# Reading a Binding Site on Acylphosphatase, One Edit at a Time

How does an antibody grip a surface that is greasy and charged at once? The target, acylphosphatase, a small enzyme that hydrolyses acyl phosphates, offers exposed tryptophans and prolines beside arginines and a glutamate. The tryptophans call for nonpolar partners, while the charged groups call for opposite charges or hydrogen bonds. A binder must meet both demands within a few ångströms.

Every structure and every binding effect described here is computed; none has been measured.

Target sequence: MREMAAIVRGRVQGVWFRGWTRETARAIGATGWVRNLPDGTVEILAHGTDAQLDQLEAALWQGPPLARVTAIESRRADTDAPLPDFSVRR

The binder is an antibody Fv, a heavy and a light variable domain. H: and L: mark their residues, numbered sequentially along each chain; residues without a prefix belong to the target.

Starting design: VH: QVQLQQSAAELARPGASVKMSCKASGYFFIFIYIHWIKQRPGQGLEWIGYIVPGTGYTEYNQKFRDKTTLTADKSSSTAYMQLSSLTSEDSAVYYCARFDLSKAASLYWGQGTLVTVSA VL: QAVVTQESALTTSPGETVTLTCRSSTGIDADLTPVNWVQEKPDHLFTGLIGGTSIRIPGVPARFSGSLIGDKAALTITGAQTEDEAIYFCALFSGGQFVFGGGTKLTVL

Folding the sequences together gives this model.
């Protein structure tokens, strides 16, 4: 299992991005969480196979229709404690 | 136009099962959700659940989790809902509706399948 | 579980602007709770109007618009027409689940 930590930049808050991410991740079979940061970015922690995380990262570039993603900064590491579901955090 | 064609009306006895279909025009992309909705006479709409036919992922309203099974066949662009252990409370019109997550809910509805459960 | 509340009935006249509202017991968050509006016409004919709270579904007349007004979602019909007489449902998509309102019967006289 792999862990991806990502920061998504652009017009990504107030446009249903967190809810959309949750639904997309669940459909792919990835677990983790998504939250808004005070600087206007969105932070994501995701667990899955590299194939699942590749799908999720590709989907994040698209986002929901009112979002405008300009950058994604991500890194990956091994994990032995994947989260059981995908949630929206405060 | 996106078209959803649902299977014909069902007449069933208590305790039986029925399986209805929802055939979509077009391809099932990973962002396509097929939702199922129940409407009883004089009642509002109840959401049953959805399937993402592209991945097989399902989500159910807890009320219907033991009543329903959602499946799909990508090659025929068809989603299915099976109702089990039928009672008179299951007599209703059942709709499928297409939701495209990438467009933030383009919701197109099928014409409905009437299920009548009588002794 | 959220309870979604709509006006049971509204009456308007051709050419008038009418606004239908939709309120959730758990609130409507623009960031988390996209709202869908659906029209039911006689013999169970359902047509989607608005998705994502404010996005008109292709083919829907421009007189239909969706928005948030205060703590409610709103469907506004600008210049109502006699064919707009129908039942209108809002549906909240939250946590992967839809919750439907009870529907508003709109009469156009």
């Amino acid at each position: 299992m792999r862990e991806m930590a990502a920061i998504v930049r652009g017009r990504v808050q107030g446009v249903w991005f967190r809810g959309w991410t949750r639904e997309t991740a669940r459909a792919i079979g990835a677990t983790g969480w998504v939250r808004n940061l005070p600087d206007g970015t969105v932070e994501i922690l995701a667990h899955g196979t590299d194939a699942q995380l590749d799908q999720l990262e590709a989907a994040l570039w698209q986002g929901p229709p009112l979002a405008r993603v300009t950058a994604i900064e991500s890194r990956r590491a091994d994990t032995d404690a994947p989260l059981p579901d995908f949630s929206v955090r405060r | 136009q996106v078209q959803l064609q649902q299977s014909a009306a069902e007449l069933a006895r208590p305790g039986a099962s029925v399986k209805m279909s929802c055939k979509a025009s077009g391809y099932f992309f990973i962002f396509i959700y097929i939702h199922w909705i129940k409407q009883r006479p004089g009642q509002g709409l109840e959401w049953i659940g959805y399937i993402v036919p592209g991945t097989g992922y399902t989500e159910y309203n807890q009320k219907f989790r033991d009543k329903t099974t959602l499946t799909a066949d990508k090659s025929s662009s068809t989603a299915y809902m099976q109702l089990s252990s039928l009672t008179s409370e299951d007599s209703a019109v059942y709709y499928c509706a297409r939701f495209d997550l990438s467009k933030a809910a383009s919701l197109y509805w099928g014409q409905g399948t009437l299920v009548t459960v009588s002794a | 579980q959220a309870v979604v509340t709509q006006e049971s009935a509204l009456t308007t006249s051709p050419g008038e602007t009418v606004t239908l509202t939709c309120r959730s017991s758990t609130g409507i968050d623009a960031d988390l709770t996209p709202v869908n509006w659906v029209q039911e016409k006689p013999d169970h004919l359902f047509t989607g109007l608005i998705g994502g709270t404010s996005i008109r579904i292709p083919g829907v007349p421009a007189r239909f618009s969706g928005s948030l007004i205060g703590d409610k979602a709103a469907l506004t019909i600008t210049g109502a027409q006699t064919e707009d007489e129908a039942i209108y449902f809002c549906a909240l998509f939250s946590g992967g689940q839809f919750v439907f309102g009870g529907g508003t019967k709109l009469t156009v006289l």

This design is the first running best. Each trial edits the running best, which changes only when an edited version is predicted to do better.

## Trial 1: H:Y33D/L:G96P

Problem: In heavy CDR1, an aromatic ring with a hydroxyl becomes a short acid. In light CDR3, flexible glycine becomes rigid proline. How does the complex respond?

Solution: The pair is predicted to destabilize the complex strongly, so the running best stays. H:Tyr33 had a side-chain hydrogen bond to the backbone of Glu23, and L:Gly96 a backbone hydrogen bond to Glu23. The model places neither replacement reliably. An acid near Glu23 probably suffers charge repulsion, but the two edits cannot be separated.

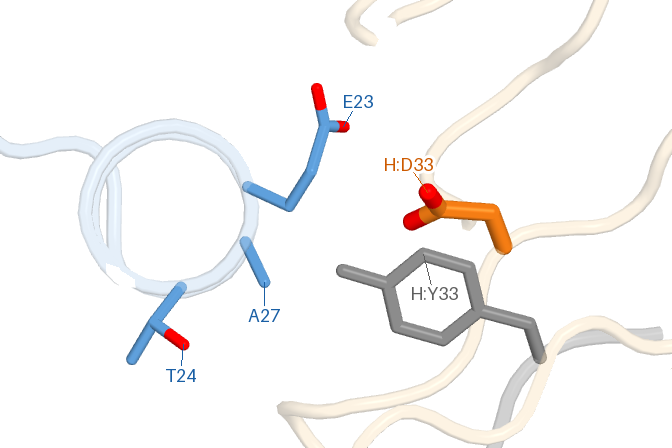
Close-up of H:Y33D near Glu23, Thr24 and Ala27, with the old side chain gray, the new one orange and the target's residues blue. Only one of the repeated predictions is pictured each time, with dashes for its possible hydrogen bonds; the text follows the consensus of the predictions, so the two can differ.

## Trial 2: L:L32K

Problem: Light CDR1 swaps a nonpolar leucine for a long, positively charged lysine. Does the site welcome the charge?

Solution: Binding is predicted to be severely impaired, and the running best is kept. L:Leu32 rested against Arg18 and Val88; L:Lys32 has no dependable modelled position. The likely problem is a positive charge brought close to Arg18, which is also positive.

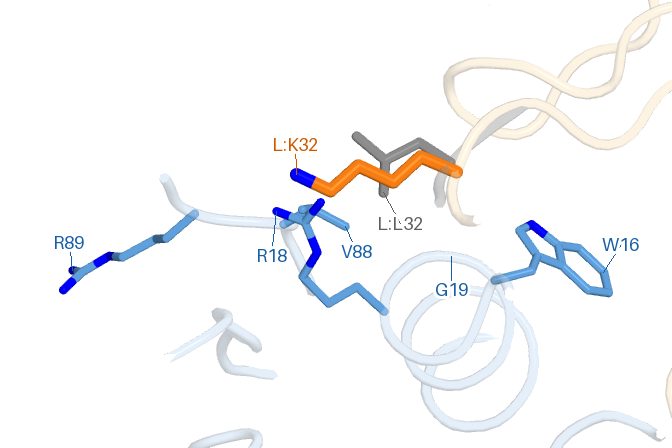
Close-up of L:L32K, laid onto the earlier design's pose, with Trp16, Arg18, Gly19, Val88 and Arg89.

## Trial 3: H:Y50W

Problem: In heavy CDR2, tyrosine gives way to tryptophan, which is larger and has no hydroxyl. Is one aromatic residue as good as another here?

Solution: This edit is expected to reduce affinity, so it is not carried forward. H:Tyr50 had a hydrogen bond to the side chain of Glu23, while the pose of H:Trp50 is too uncertain to assign contacts. Perhaps the bulkier ring cannot take the tyrosine's place beside the glutamate.

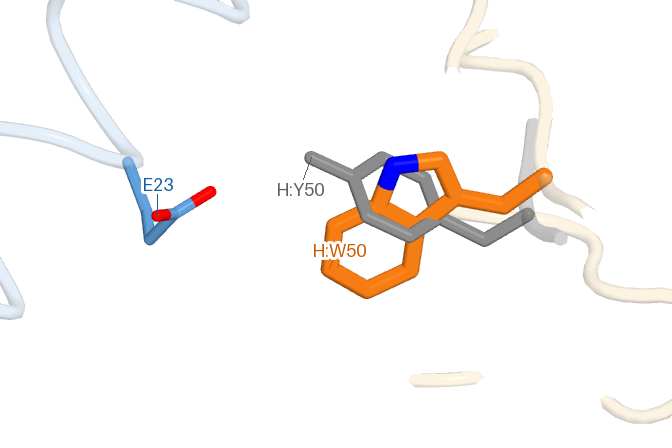
Close-up of H:Y50W beside Glu23.

## Trial 4: H:L101A/L:I55M

Problem: Heavy CDR3 loses most of a leucine side chain, and light CDR2 exchanges isoleucine for methionine. What does the trimming cost?

Solution: Predicted affinity is about unchanged, and the running best remains as it was. H:Leu101 touched Trp16, Trp20, Glu23 and Thr24; H:Ala101 keeps only Trp16, plus the backbone hydrogen bond to Trp20. L:Met55 holds the same nonpolar contacts with Pro65 and Leu66 as L:Ile55 did. H:Ala104 leaves Trp16, but H:Phe99 now meets it, and L:Asp31 gains contacts with Phe17 and Arg18. These gains may offset the lost packing.

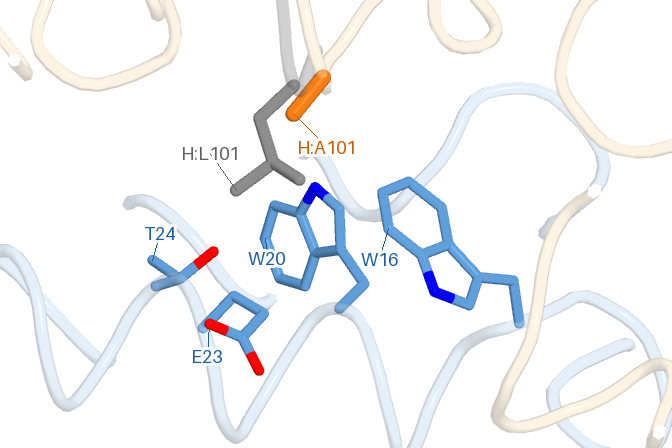
Close-up of H:L101A with Trp16, Trp20, Glu23 and Thr24.

## Trial 5: L:D31S

Problem: An aspartate in light CDR1 becomes serine, which is small and polar but uncharged. Can polarity stand in for charge?

Solution: The edit is predicted to destabilize the complex, so the aspartate stays. L:Asp31 formed a salt bridge with Arg18 and hydrogen bonds to Asn36 and to the backbone of Gly14, Val15 and Trp16. The serine's contacts cannot be read with confidence. What it surely lacks is the negative charge that pairs with Arg18, a plausible reason for the loss.

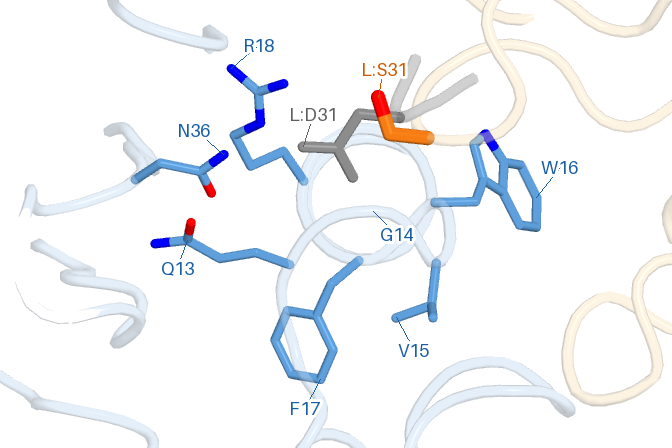
Close-up of L:D31S with Gln13, Gly14, Val15, Trp16, Phe17, Arg18 and Asn36.

## Trial 6: H:L101I/L:D31T

Problem: Heavy CDR3 takes a branched isomer of leucine, while light CDR1 exchanges aspartate for threonine. How much do these changes matter together?

Solution: Together they are expected to reduce affinity greatly, and the running best stands. H:Leu101 had its contacts with Trp16, Trp20, Glu23 and Thr24, and L:Asp31 its salt bridge and hydrogen bonds; neither new residue has a trustworthy pose. Threonine, like serine, cannot supply the charge facing Arg18. How much the isoleucine adds to the damage is unknown.

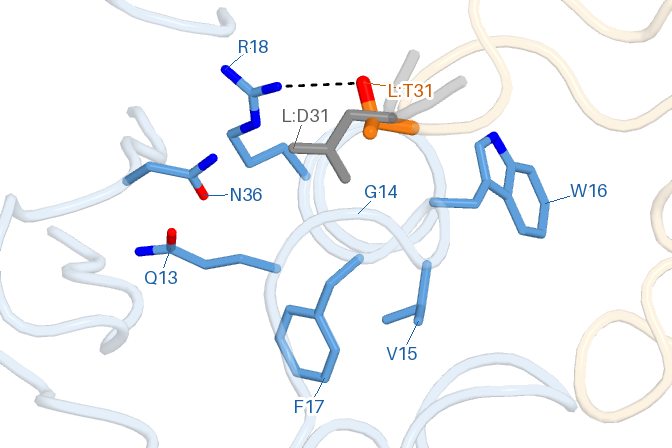
Close-up of L:D31T with Gln13, Gly14, Val15, Trp16, Phe17, Arg18 and Asn36.

## Trial 7: H:T55D/H:K103L

Problem: Heavy CDR2 trades threonine for a charged aspartate, and heavy CDR3 trades lysine for leucine. Is either swap tolerated?

Solution: The combination is predicted to impair binding badly and is set aside. H:Thr55 both touched Ala27 and hydrogen-bonded to its backbone, whereas H:Lys103 only grazed Pro65. Neither replacement is positioned reliably. A charged group probably sits less comfortably against nonpolar Ala27, though the pair was tested only as a unit.

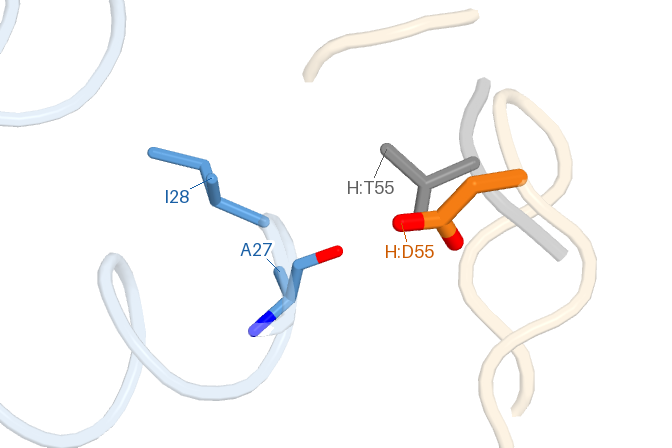
Close-up of H:T55D, laid onto the earlier design's pose, with Ala27 and Ile28.

## Trial 8: H:L101M/L:A30P

Problem: Heavy CDR3 receives methionine, unbranched and flexible, in place of leucine. Light CDR1 receives proline in place of alanine. What follows?

Solution: The complex is predicted to be strongly stabilized, and this version becomes the running best. H:Met101 touches Trp16 and Trp20 and keeps the backbone hydrogen bond to Trp20, but gives up Glu23 and Thr24. L:Ala30 had only slight contact with Gly14 and Trp16; L:Pro30 shares a backbone-to-backbone hydrogen bond with Trp16. Methionine's flexibility may suit the tryptophans, but the credit cannot be divided between the edits.

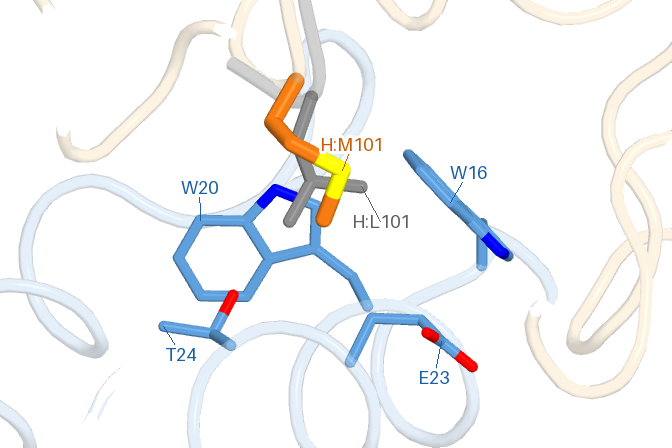
Close-up of H:L101M with Trp16, Trp20, Glu23 and Thr24.

## Trial 9: H:S102I/L:S94Y

Problem: Two serines are replaced, one in heavy CDR3 by isoleucine and one in light CDR3 by tyrosine. Do larger side chains help?

Solution: The pair is predicted to improve binding and joins the running best. H:Ser102 made only glancing contact with Gln62 and Pro65; H:Ile102 lies firmly against Gln62. Position L:94 has no lasting target contact before or after. Nearby, H:Ala105 gains Trp16 as H:Ala104 loses Trp16 and Pro65. The isoleucine's extra nonpolar surface is a reasonable explanation, but not an isolated one.

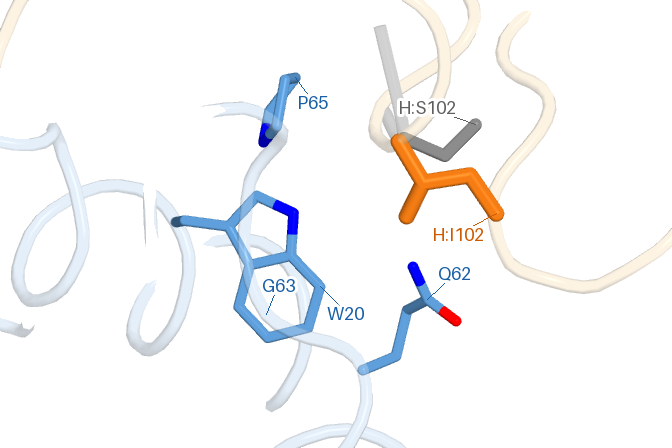
Close-up of H:S102I with Trp20, Gln62, Gly63 and Pro65.

## Trial 10: H:Y57R

Problem: A tyrosine in heavy CDR2 becomes arginine, long and positively charged. Does the extra reach pay off?

Solution: The edit is predicted to destabilize the complex, leaving the running best in place. H:Tyr57 hydrogen-bonded to the side chain of Arg26 and lay against Arg26 and Ala27. H:Arg57 keeps the packing and hydrogen-bonds to the backbone of Arg26, but puts like charge beside it. H:Glu59 also loses its salt bridge with Arg26, although H:Ile102 gains contact with Trp20. Charge repulsion is the likely culprit.

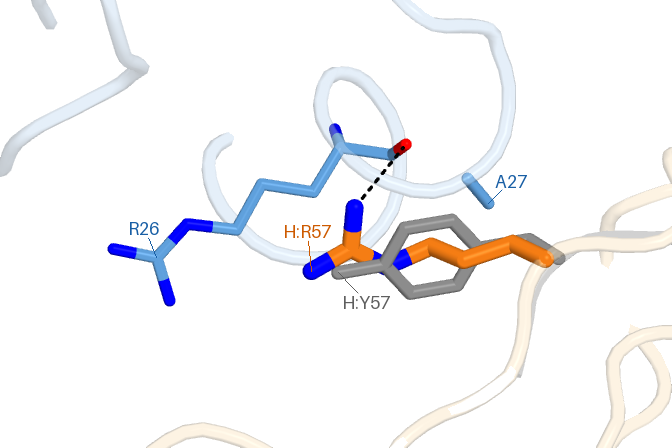
Close-up of H:Y57R with Arg26 and Ala27.

## Trial 11: H:F99V/L:I55Y

Problem: Heavy CDR3 exchanges phenylalanine for the smaller valine, and light CDR2 exchanges isoleucine for tyrosine. Can the interface absorb both?

Solution: A large loss of affinity is expected, so neither edit is kept. H:Phe99 lay against Trp16, and L:Ile55 against Pro65 and Leu66; the model gives no reliable placement for their replacements. Valine offers Trp16 less surface and no aromatic ring, which may contribute, but the tyrosine could be equally responsible.

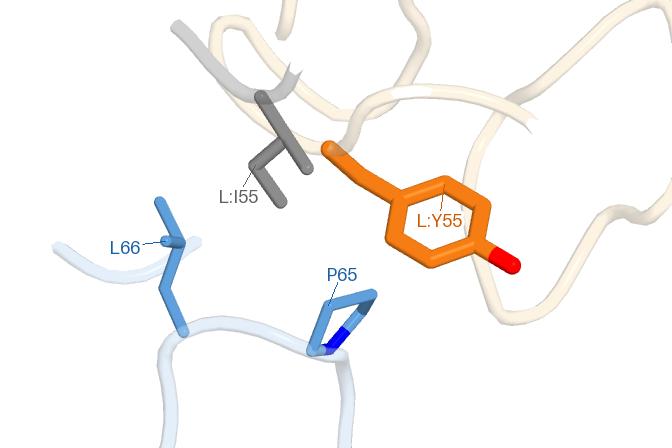
Close-up of L:I55Y with Pro65 and Leu66.

## Trial 12: H:I30L

Problem: In heavy CDR1, isoleucine becomes leucine, the same atoms in a different branching pattern. Is that enough to matter?

Solution: Binding is predicted to stay about the same, and the isoleucine is retained. H:Ile30 skimmed Ile28 and Gln55, while H:Leu30 makes fuller contact with both. The added contact brings no clear predicted benefit, perhaps because the two side chains are so alike in size and polarity.

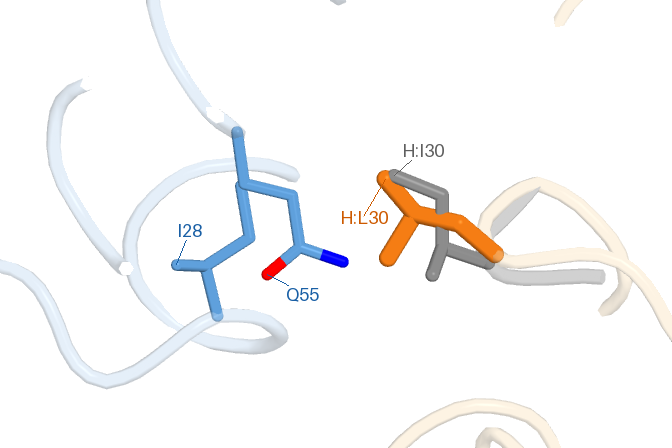
Close-up of H:I30L with Ile28 and Gln55.

## Trial 13: L:P34V

Problem: Light CDR1 gives up a rigid proline for valine, also nonpolar. Does the substitution register?

Solution: It is expected to enhance affinity, and the valine enters the running best. Both residues touch Trp16, so the direct contact explains little. Elsewhere, a hydrogen bond between H:Tyr50 and Glu23 appears, while L:Asp31 loses one to the backbone of Val15. The first change may help, but the contacts do not settle the cause.

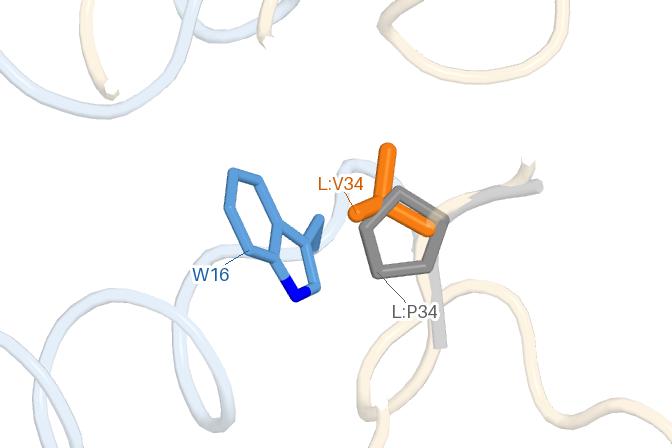
Close-up of L:P34V beside Trp16.

## Trial 14: H:M101R

Problem: The methionine in heavy CDR3 becomes arginine, with more reach, more hydrogen-bonding capacity and a positive charge. Is more better?

Solution: The edit is predicted to destabilize the complex greatly, so methionine stays. Yet H:Arg101 gains contacts: it keeps Trp16, Trp20 and the backbone hydrogen bond, touches Glu23 and Thr24, and adds side-chain hydrogen bonds to Thr24 and the backbone of Trp20. H:Tyr33 and L:Leu32 also gain hydrogen bonds, to Glu23 and Trp16; only H:Ala105 loses Trp16. The contact list does not explain the result; a cost for burying charge among tryptophans is one possibility.

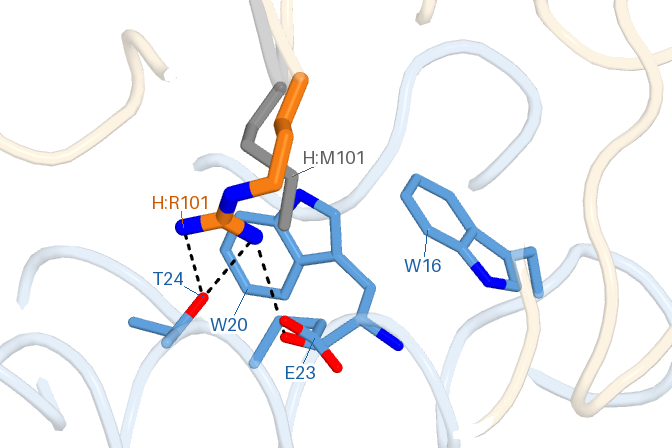
Close-up of H:M101R with Trp16, Trp20, Glu23 and Thr24.

## Trial 15: H:Y33M/H:A105K

Problem: Heavy CDR1 loses a tyrosine to methionine, and heavy CDR3 turns a small alanine into lysine. What becomes of their surroundings?

Solution: Binding is predicted to be heavily impaired, and the running best holds. H:Tyr33 had its hydrogen bond to the Glu23 backbone, and H:Ala105 touched Trp16 and Pro65; neither replacement keeps a lasting contact. H:Met101 also leaves Trp16, H:Phe31 shifts from Trp20 to Thr24, and L:Asp31 loses Asn36, against one new backbone hydrogen bond from L:Leu32 to Trp16. Methionine cannot replace the tyrosine's hydrogen bond, but the lysine's share is unresolved.

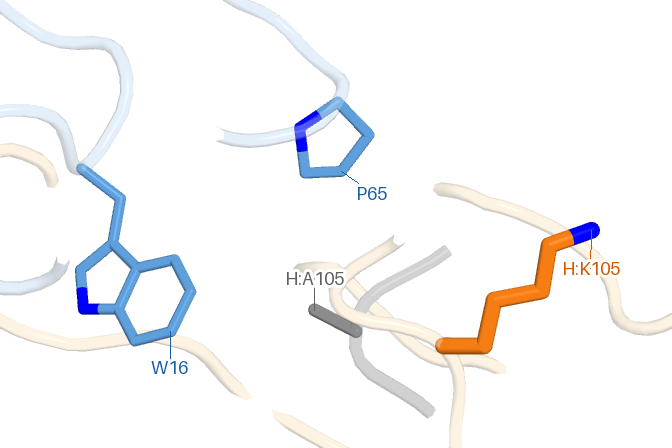
Close-up of H:A105K with Trp16 and Pro65.

## Trial 16: H:E59I/H:F99V

Problem: Heavy CDR2 replaces a glutamate with isoleucine, while heavy CDR3 again replaces phenylalanine with valine. What do charge and bulk contribute?

Solution: The double edit is expected to reduce affinity sharply and is not adopted. H:Glu59 loses its salt bridge with Arg26, H:Phe99 its contact with Trp16, and neither successor touches the target steadily. H:Tyr57 also drops its hydrogen bond to Arg26, while L:Leu32 gains a backbone one to Trp16. Isoleucine has no charge to pair with Arg26, a likely part of the cost.

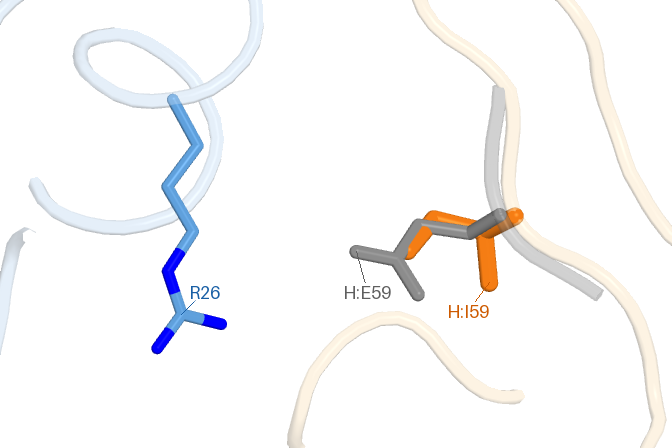
Close-up of H:E59I beside Arg26.

## Trial 17: L:D31Y/L:F93E

Problem: In the light chain, CDR1 exchanges aspartate for tyrosine and CDR3 exchanges phenylalanine for glutamate. Can the acid simply move?

Solution: The complex is predicted to be strongly destabilized, so the running best is unchanged. L:Asp31 had a salt bridge with Arg18, hydrogen bonds to Asn36 and the Gly14 backbone, and a backbone-to-backbone one with Gly19. L:Phe93 lay against Trp16 and Glu23. Neither new residue is confidently placed. Tyrosine lacks the charge for Arg18, though L:F93E may do as much harm.

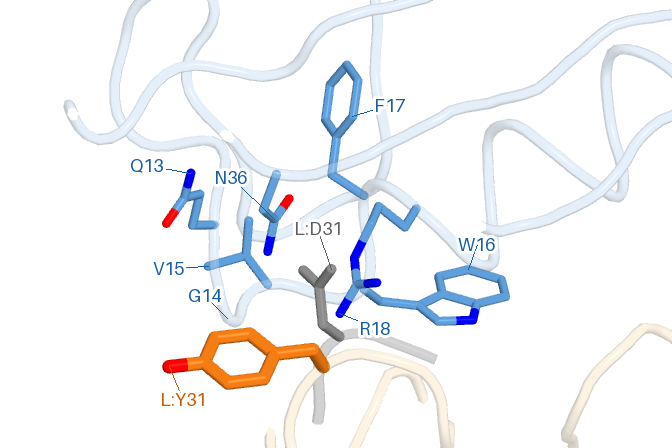
Close-up of L:D31Y, laid onto the earlier design's pose, with Gln13, Gly14, Val15, Trp16, Phe17, Arg18 and Asn36.

## The overall best

The overall best is the version reached in trial 13, carrying H:L101M/H:S102I/L:A30P/L:P34V/L:S94Y. It is predicted to bind far better than the starting design, and its modelled interface is confident.

Final design: VH: QVQLQQSAAELARPGASVKMSCKASGYFFIFIYIHWIKQRPGQGLEWIGYIVPGTGYTEYNQKFRDKTTLTADKSSSTAYMQLSSLTSEDSAVYYCARFDMIKAASLYWGQGTLVTVSA VL: QAVVTQESALTTSPGETVTLTCRSSTGIDPDLTVVNWVQEKPDHLFTGLIGGTSIRIPGVPARFSGSLIGDKAALTITGAQTEDEAIYFCALFYGGQFVFGGGTKLTVL

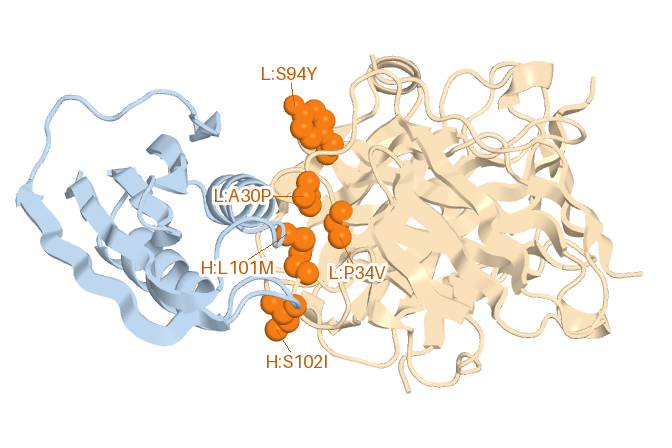
The whole final complex, target pale blue and binder pale orange, with side chains that differ from the start shown as orange spheres.

## What this target wants from a binder

The predictions favor a nonpolar center around Trp16 and Trp20. At H:101, methionine arrives with the largest predicted gain, though alongside L:A30P; alanine looks neutral in a pair, and arginine is strongly disfavored on its own. H:Phe99 appears worth keeping, since both pairs containing valine there fare badly. Valine at L:34 is favored by itself, and isoleucine at H:102 is favored together with L:S94Y.

Around that center, charge should be matched. An acid at L:31 facing Arg18 is the best-supported choice: serine alone is predicted to weaken binding, and the pairs containing threonine or tyrosine fare worse still. H:Glu59 appears to play the same role for Arg26, though its loss was tested only beside H:F99V. Tyrosines at H:33 and H:50 suit Glu23, with the evidence clearer at H:50, where the edit stood alone.

The predictions advise against positive charge at L:32, near Arg18, and at H:57, near Arg26. They also caution against counting contacts: H:M101R gains several and is still predicted to bind far worse. Small nonpolar exchanges, such as leucine at H:30, seem to matter little.